The binder covered a largely hydrophobic face formed by two helices of its target, with phenylalanines, leucines, isoleucines and small alanines along the middle and charged residues at the edges. The target was a signal transduction histidine kinase dimerisation/phosphoacceptor domain-containing protein from unclassified Acidobacteriota, possibly just one domain of it. All structures and binding outcomes here were computed predictions, and none was measured in an experiment.

Target sequence: MTGNDKSRHDFKNQLGIIRGFSEILLAEAAAGDPRRDALEEIHKAASAALDLLDRVFPVDAGAPKSPQGA

Starting design, an 85-residue minibinder: SPSNLSASEVLSKVIKKPKSPVANLLFIKNGKYEVSEKDLKATIEFLEEMIEALKESGEDTEDVKEYIKNLARITRALKKLIKAQ

Co-folded model of the target and the binder:
């Protein structure tokens, strides 16, 4: 694993924690909780950043990629 | 951008910090999840550092621009979350 691959993995984990943080708090939030709008924005933007991550920080050709089917 | 660093090289420089504030955002107290305002603020600073570093990189693609936009949205929403608590 190269230094860039480790850094990408670490940042991916951090975005995942931010997204998971928003999911947990949204699941506990009552209707009308003033935090809901902010939490929904966090979730949406973290999801979008995670979707872009491999294009912005590409994996080196020698590193195995996770097998994902169509 | 005044830098010749790629986005990946920029990421590596920012991430090298020995401890990430993101890991401490949630903790359990009395059976409930709670949020650390101190760690929310540290997470905002971390993301702002990442955003500025990406803007200064030599890579100015549409994907990098969109990534920066989404990081900025997270940062703004974290600030709103602090105000809503």
């Amino acid at each position: 694993m190269t230094g860039n691959d480790k850094s990408r993995h670490d940042f991916k984990n951090q975005l995942g924690i931010i997204r998971g943080f928003s999911e947990i708090l949204l699941a506990e939030a009552a209707a009308g909780d003033p935090r809901r709008d902010a939490l929904e924005e966090i979730h949406k933007a973290a999801s979008a950043a995670l979707d872009l991550l491999d294009r912005v920080f590409p994996v080196d050709a020698g590193a195995p990629k996770s097998p994902q089917g169509a | 951008s005044p830098s010749n660093l790629s986005a990946s090289e920029v990421l590596s420089k920012v991430i090298k910090k020995p401890k990430s504030p993101v890991a401490n955002l949630l903790f359990i107290k009395n059976g409930k999840y709670e949020v650390s305002e101190k760690d929310l603020k540290a997470t905002i600073e971390f993301l702002e550092e990442m955003i500025e570093a990406l803007k200064e990189s030599g890579e100015d693609t549409e994907d990098v621009k969109e990534y920066i936009k989404n990081l900025a949205r997270i940062t703004r929403a974290l600030k709103k979350l602090i105000k809503a608590q």

The binder's first helix lay near target Ser7, Phe11 and Phe57, and a loop and two strands covered the stretch from target Gln14 to Glu28. Its second helix touched target Phe11 and Phe21, while its third ran along the other target helix. Each variant was made from and compared with the parent, the best design up to that point.

The first variant put leucine in place of binder Ala7, alanine in place of Ser12 and glutamate in place of Asp63, and was level with the parent by the score. Leucine touched only target Phe57, as alanine had. Position 12 lost its hydrogen bonds to target Asn4 and Ser7, and position 63 traded a salt bridge with target Arg55 for contact with Val56. Those polar links seemed dispensable in this combination.

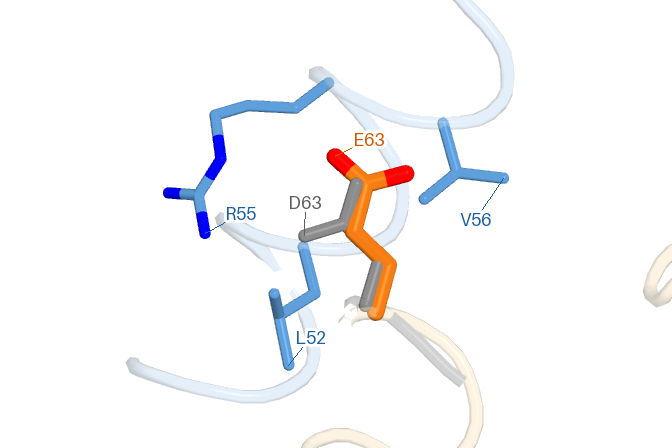
Glutamate (new, orange) in place of binder Asp63 (old, gray), with target Leu52, Arg55 and Val56 in blue. Only one of the repeated predictions is pictured each time, with dashes for its possible hydrogen bonds; the text follows the consensus of the predictions, so the two can differ.

Phenylalanine in place of binder Ile15 was predicted to bind about as well as the parent. The ring kept target Ser7 and Phe11 and also reached Asp10 and Gln14, so wider contact alone was not enough.

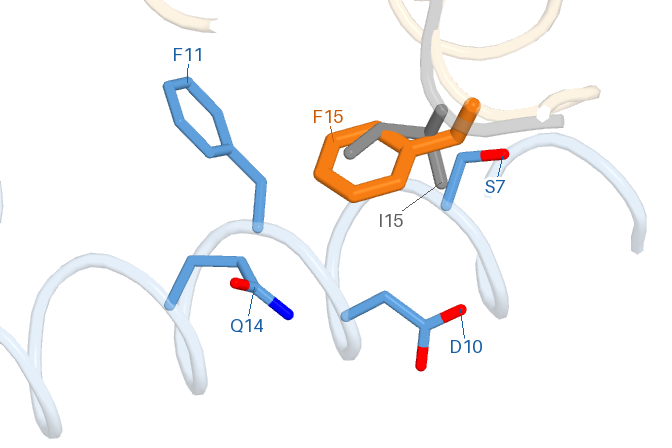
Phenylalanine in place of binder Ile15, beside target Ser7, Asp10, Phe11 and Gln14.

Phenylalanine in place of binder Tyr33 left predicted binding essentially unchanged. Both rings rested on target Ile24 and Glu28, suggesting that the tyrosine hydroxyl contributed little.

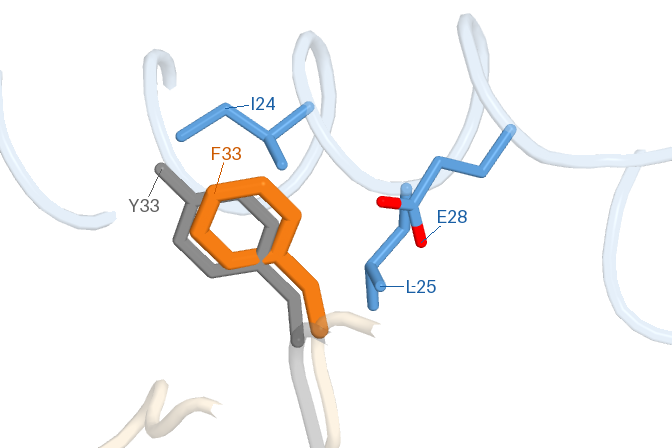
Phenylalanine in place of binder Tyr33, with target Ile24, Leu25 and Glu28.

A variant with phenylalanine in place of binder Leu26 was comparable by the score. Leucine had touched target Phe21, Ile24 and Leu25, whereas the rigid ring kept only Ile24. New contacts elsewhere, including binder Leu47 against target Ile18, may have compensated.

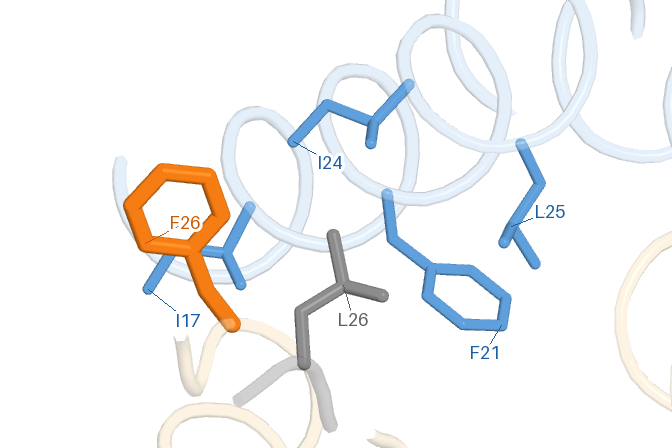
Phenylalanine in place of binder Leu26, near target Ile17, Phe21, Ile24 and Leu25.

Isoleucine in place of binder Val22, alanine in place of Leu26 and isoleucine in place of Leu71 together made no clear difference to predicted binding. Position 22 kept target Gln14, Ile17 and Ile18, the short alanine exchanged leucine's partners for target Ile17, and position 71 left target Phe11. Binder Tyr33 picked up target Phe21, perhaps covering part of the loss.

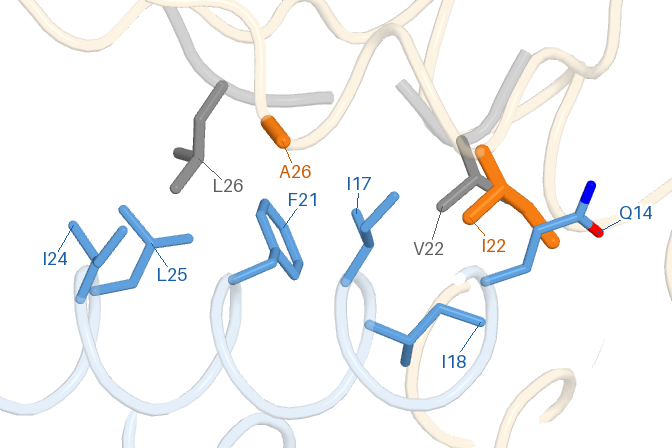
Isoleucine in place of binder Val22 and alanine in place of Leu26, with target Gln14, Ile17, Ile18, Phe21, Ile24 and Leu25.

With valine in place of binder Ala7, valine in place of Ala77 and asparagine in place of Lys80, the design was predicted to bind far worse. Position 7 lost target Phe57, and the shorter, neutral asparagine gave up lysine's salt bridge with target Glu41. Position 77 kept target Ala38, Glu41 and Ile42. Binder Leu11 and Ser12 also lost contacts, so a displaced first helix may have contributed, although no mutation could be blamed individually.

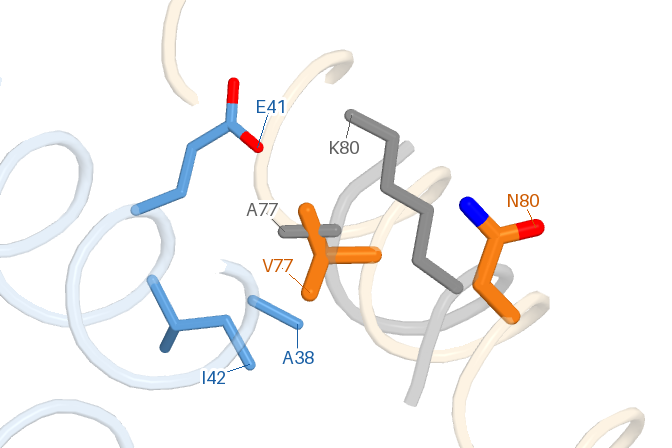
Valine in place of binder Ala77 and asparagine in place of Lys80, facing target Ala38, Glu41 and Ile42.

Methionine in place of binder Ile15 was predicted to bind better, and this variant replaced the starting design as parent. Methionine retained target Ser7 and Phe11 and added Asp10, while binder Tyr67 gained a hydrogen bond to the backbone of target Ala49. Phenylalanine had also reached Asp10, without benefit, so the advantage may have come from how a flexible, unbranched chain fitted this partly polar site.

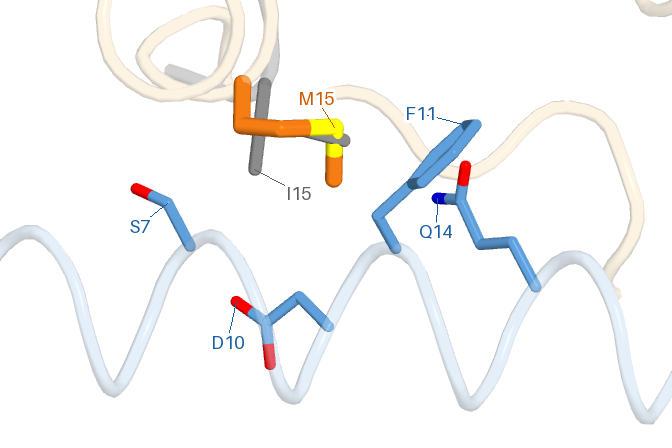
Methionine in place of binder Ile15, beside target Ser7, Asp10, Phe11 and Gln14.

Valine in place of binder Leu26, phenylalanine in place of Tyr67 and leucine in place of Ala84 roughly matched the new parent by the score. Valine held only target Phe21, and position 84 stayed against target Pro34 and Arg35. Lacking a hydroxyl, phenylalanine lost the hydrogen bond to target Ala49 but preserved most of the ring's hydrophobic contacts, which may have mattered more.

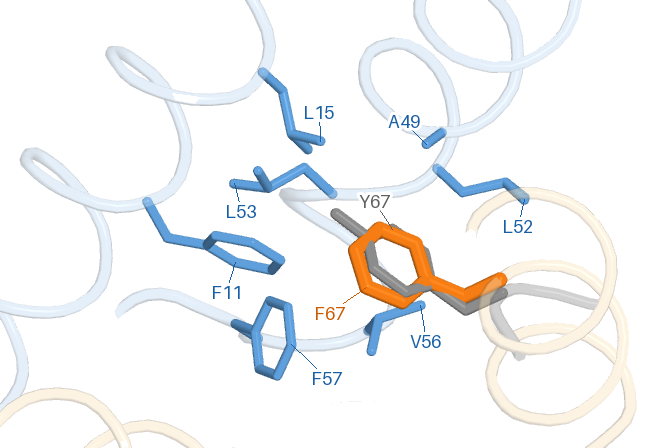
Phenylalanine in place of binder Tyr67, among target Phe11, Leu15, Ala49, Leu52, Leu53, Val56 and Phe57.

Valine in place of binder Glu34 had no appreciable effect on predicted binding. Neither side chain made lasting contact from this strand position, so the added hydrophobic surface had no partner on the target.

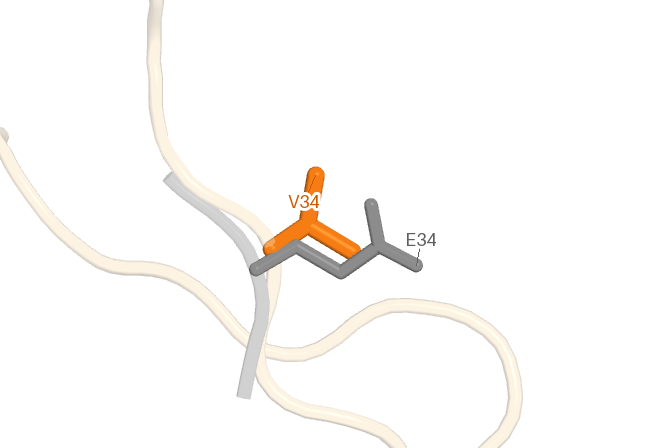
Valine in place of binder Glu34, with no target residue near enough to be drawn.

The next variant combined isoleucine in place of binder Leu26, tyrosine in place of Asn70 and valine in place of Ala77, and was on a par with the parent by the score. Isoleucine preserved leucine's contacts, tyrosine settled against target Ala48 and Leu52 where asparagine had only grazed them, and valine added target Ala38. Its tolerance here suggested that valine at 77 had not caused the earlier large drop by itself.

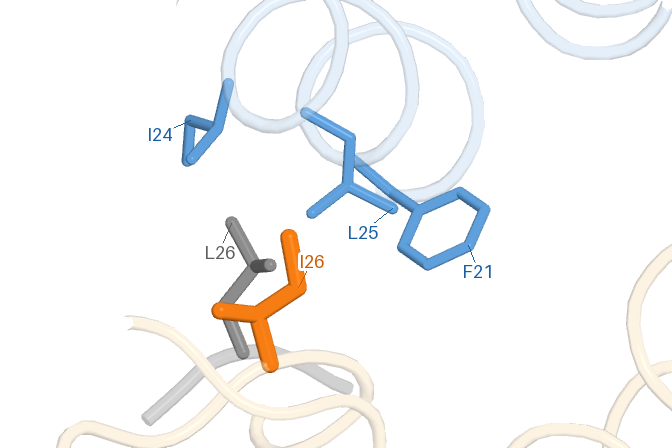
Isoleucine in place of binder Leu26, with target Phe21, Ile24 and Leu25.

Lysine in place of binder Tyr33 was predicted to bind much like the parent. It stayed against target Ile24 and Glu28, and a salt bridge to Glu28 replaced a backbone hydrogen bond. At the edge of an interface, such a charge pair may barely repay the cost of shedding water.

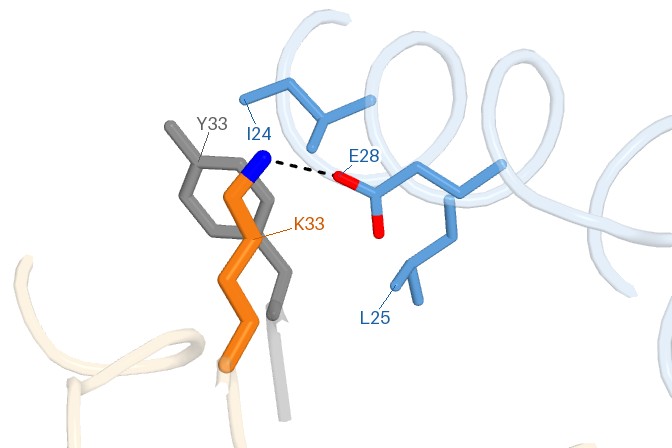
Lysine in place of binder Tyr33, near target Ile24, Leu25 and Glu28.

Proline in place of binder Ser20, isoleucine in place of Val35 and arginine in place of Lys80 gave a variant superior by the score, and all three were carried forward. Isoleucine, one carbon larger than valine, kept target Leu25 and reached Phe21. Arginine lay against target Ala38, which lysine had only brushed in this parent, and binder Gln85 gained a hydrogen bond to target Arg35. Proline, like serine, hardly met target Gln14 but may have stiffened its loop. Their contributions could not be separated.

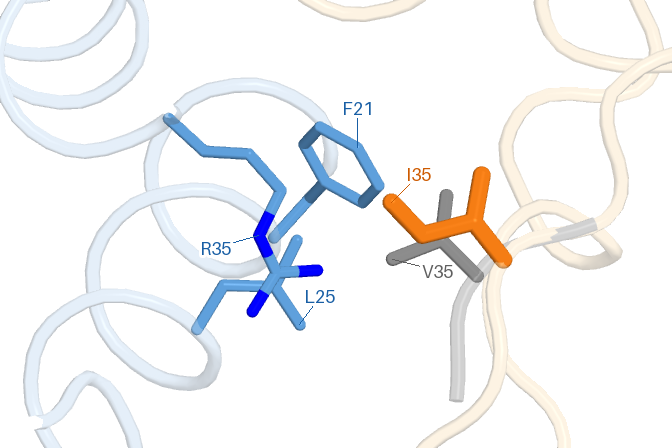
Isoleucine in place of binder Val35, with target Phe21, Leu25 and Arg35.

Tryptophan in place of binder Ala23, leucine in place of Phe46 and tryptophan in place of Tyr67 gave a variant inferior by the score. Position 23 made firmer contact with target Ile17, leucine kept target Phe11 and added Gln14, and position 67 retained its partners and hydrogen bond. These contacts did not explain the decline, though binder Leu54 lost target Phe57, possibly a sign of crowding.

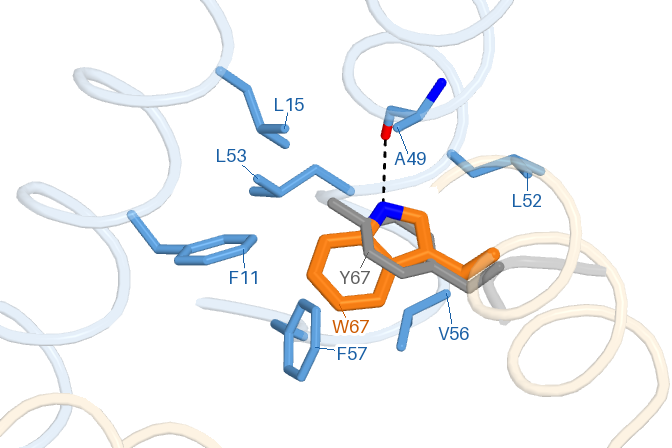
Tryptophan in place of binder Tyr67, among target Phe11, Leu15, Ala49, Leu52, Leu53, Val56 and Phe57.

Lysine in place of binder Tyr33, now tried on the newer parent, left predicted binding about the same. It kept target Ile24 and replaced the ring's contact with Glu28 by a salt bridge, again an apparently even trade.

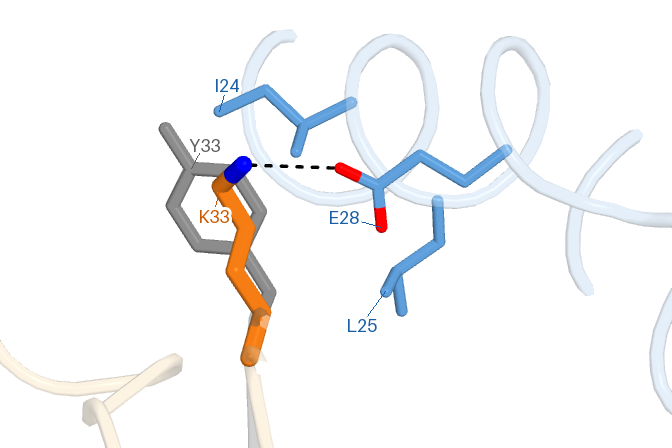
Lysine in place of binder Tyr33, beside target Ile24, Leu25 and Glu28.

Tryptophan in place of binder Ile74 was predicted to bind worse. Isoleucine had sat on target Ala45 and Ala46, and the indole additionally reached Leu15, Ile18 and Ile42. However, binder Leu40, Thr43 and Leu71 lost target Phe21, Ile18 and Phe11, respectively. The large ring may have wedged the surrounding surfaces apart.

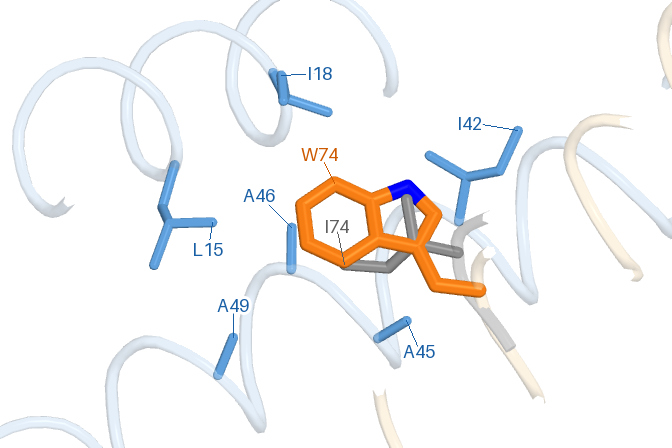
Tryptophan in place of binder Ile74, with target Leu15, Ile18, Ile42, Ala45, Ala46 and Ala49.

Lysine in place of binder Pro18 was about equal to the parent by the score. This loop position had no lasting target contact with either residue, and binder Val22 lost target Gln14 and Ile17 at no evident cost.

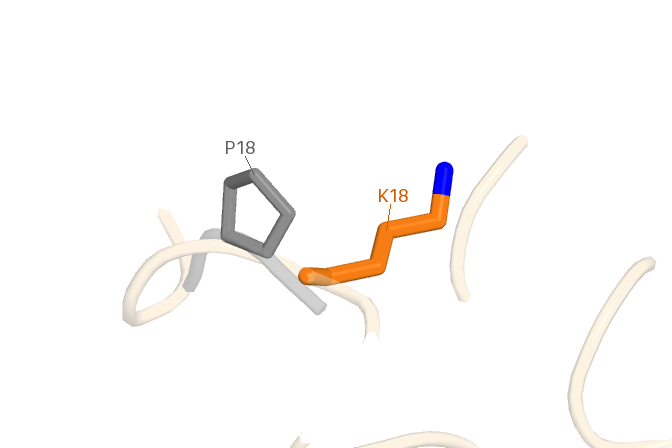
Lysine in place of binder Pro18, with no target residue close enough to be drawn.

The best design overall carried methionine in place of Ile15, proline in place of Ser20, isoleucine in place of Val35 and arginine in place of Lys80. It was predicted to bind far better than the starting design, and its interface was modelled with confidence.

Final sequence: SPSNLSASEVLSKVMKKPKPPVANLLFIKNGKYEISEKDLKATIEFLEEMIEALKESGEDTEDVKEYIKNLARITRALKRLIKAQ

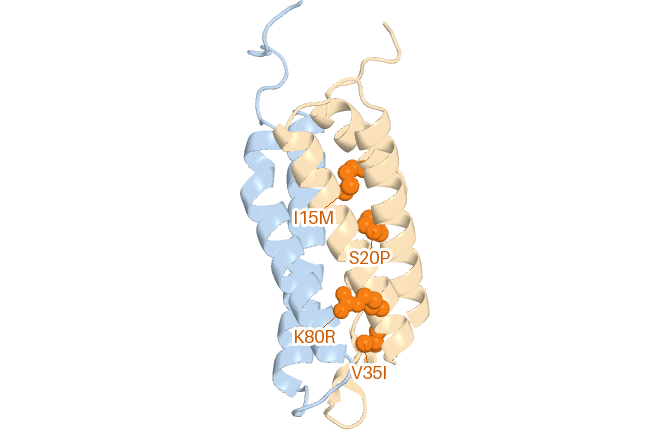
The final complex, with the target pale blue, the binder pale orange and side chains changed from the start as orange spheres.

The predictions favored hydrophobic cover of the target's phenylalanines. Binder Leu11, Met15, Phe46, Met50, Tyr67 and Leu71 surrounded target Phe11, and binder Leu25, Leu26, Ile35, Leu40 and Leu81 enclosed target Phe21. Flexible methionine at binder position 15 was the only mutation to help on its own, while Pro20, Ile35 and Arg80 were favored as a set. Tyrosine or phenylalanine suited binder position 67, and the moderately sized Ile74 suited the target's alanine patch. Binder positions 18, 26, 33 and 34 tolerated change without gain.

The predictions argued against tryptophan at binder position 74 and against two combinations: Trp23 with Leu46 and Trp67, and especially Val7 with Val77 and Asn80. Overall, they favored side chains that fitted the existing hydrophobic face over larger rings or an extra salt bridge at its edge.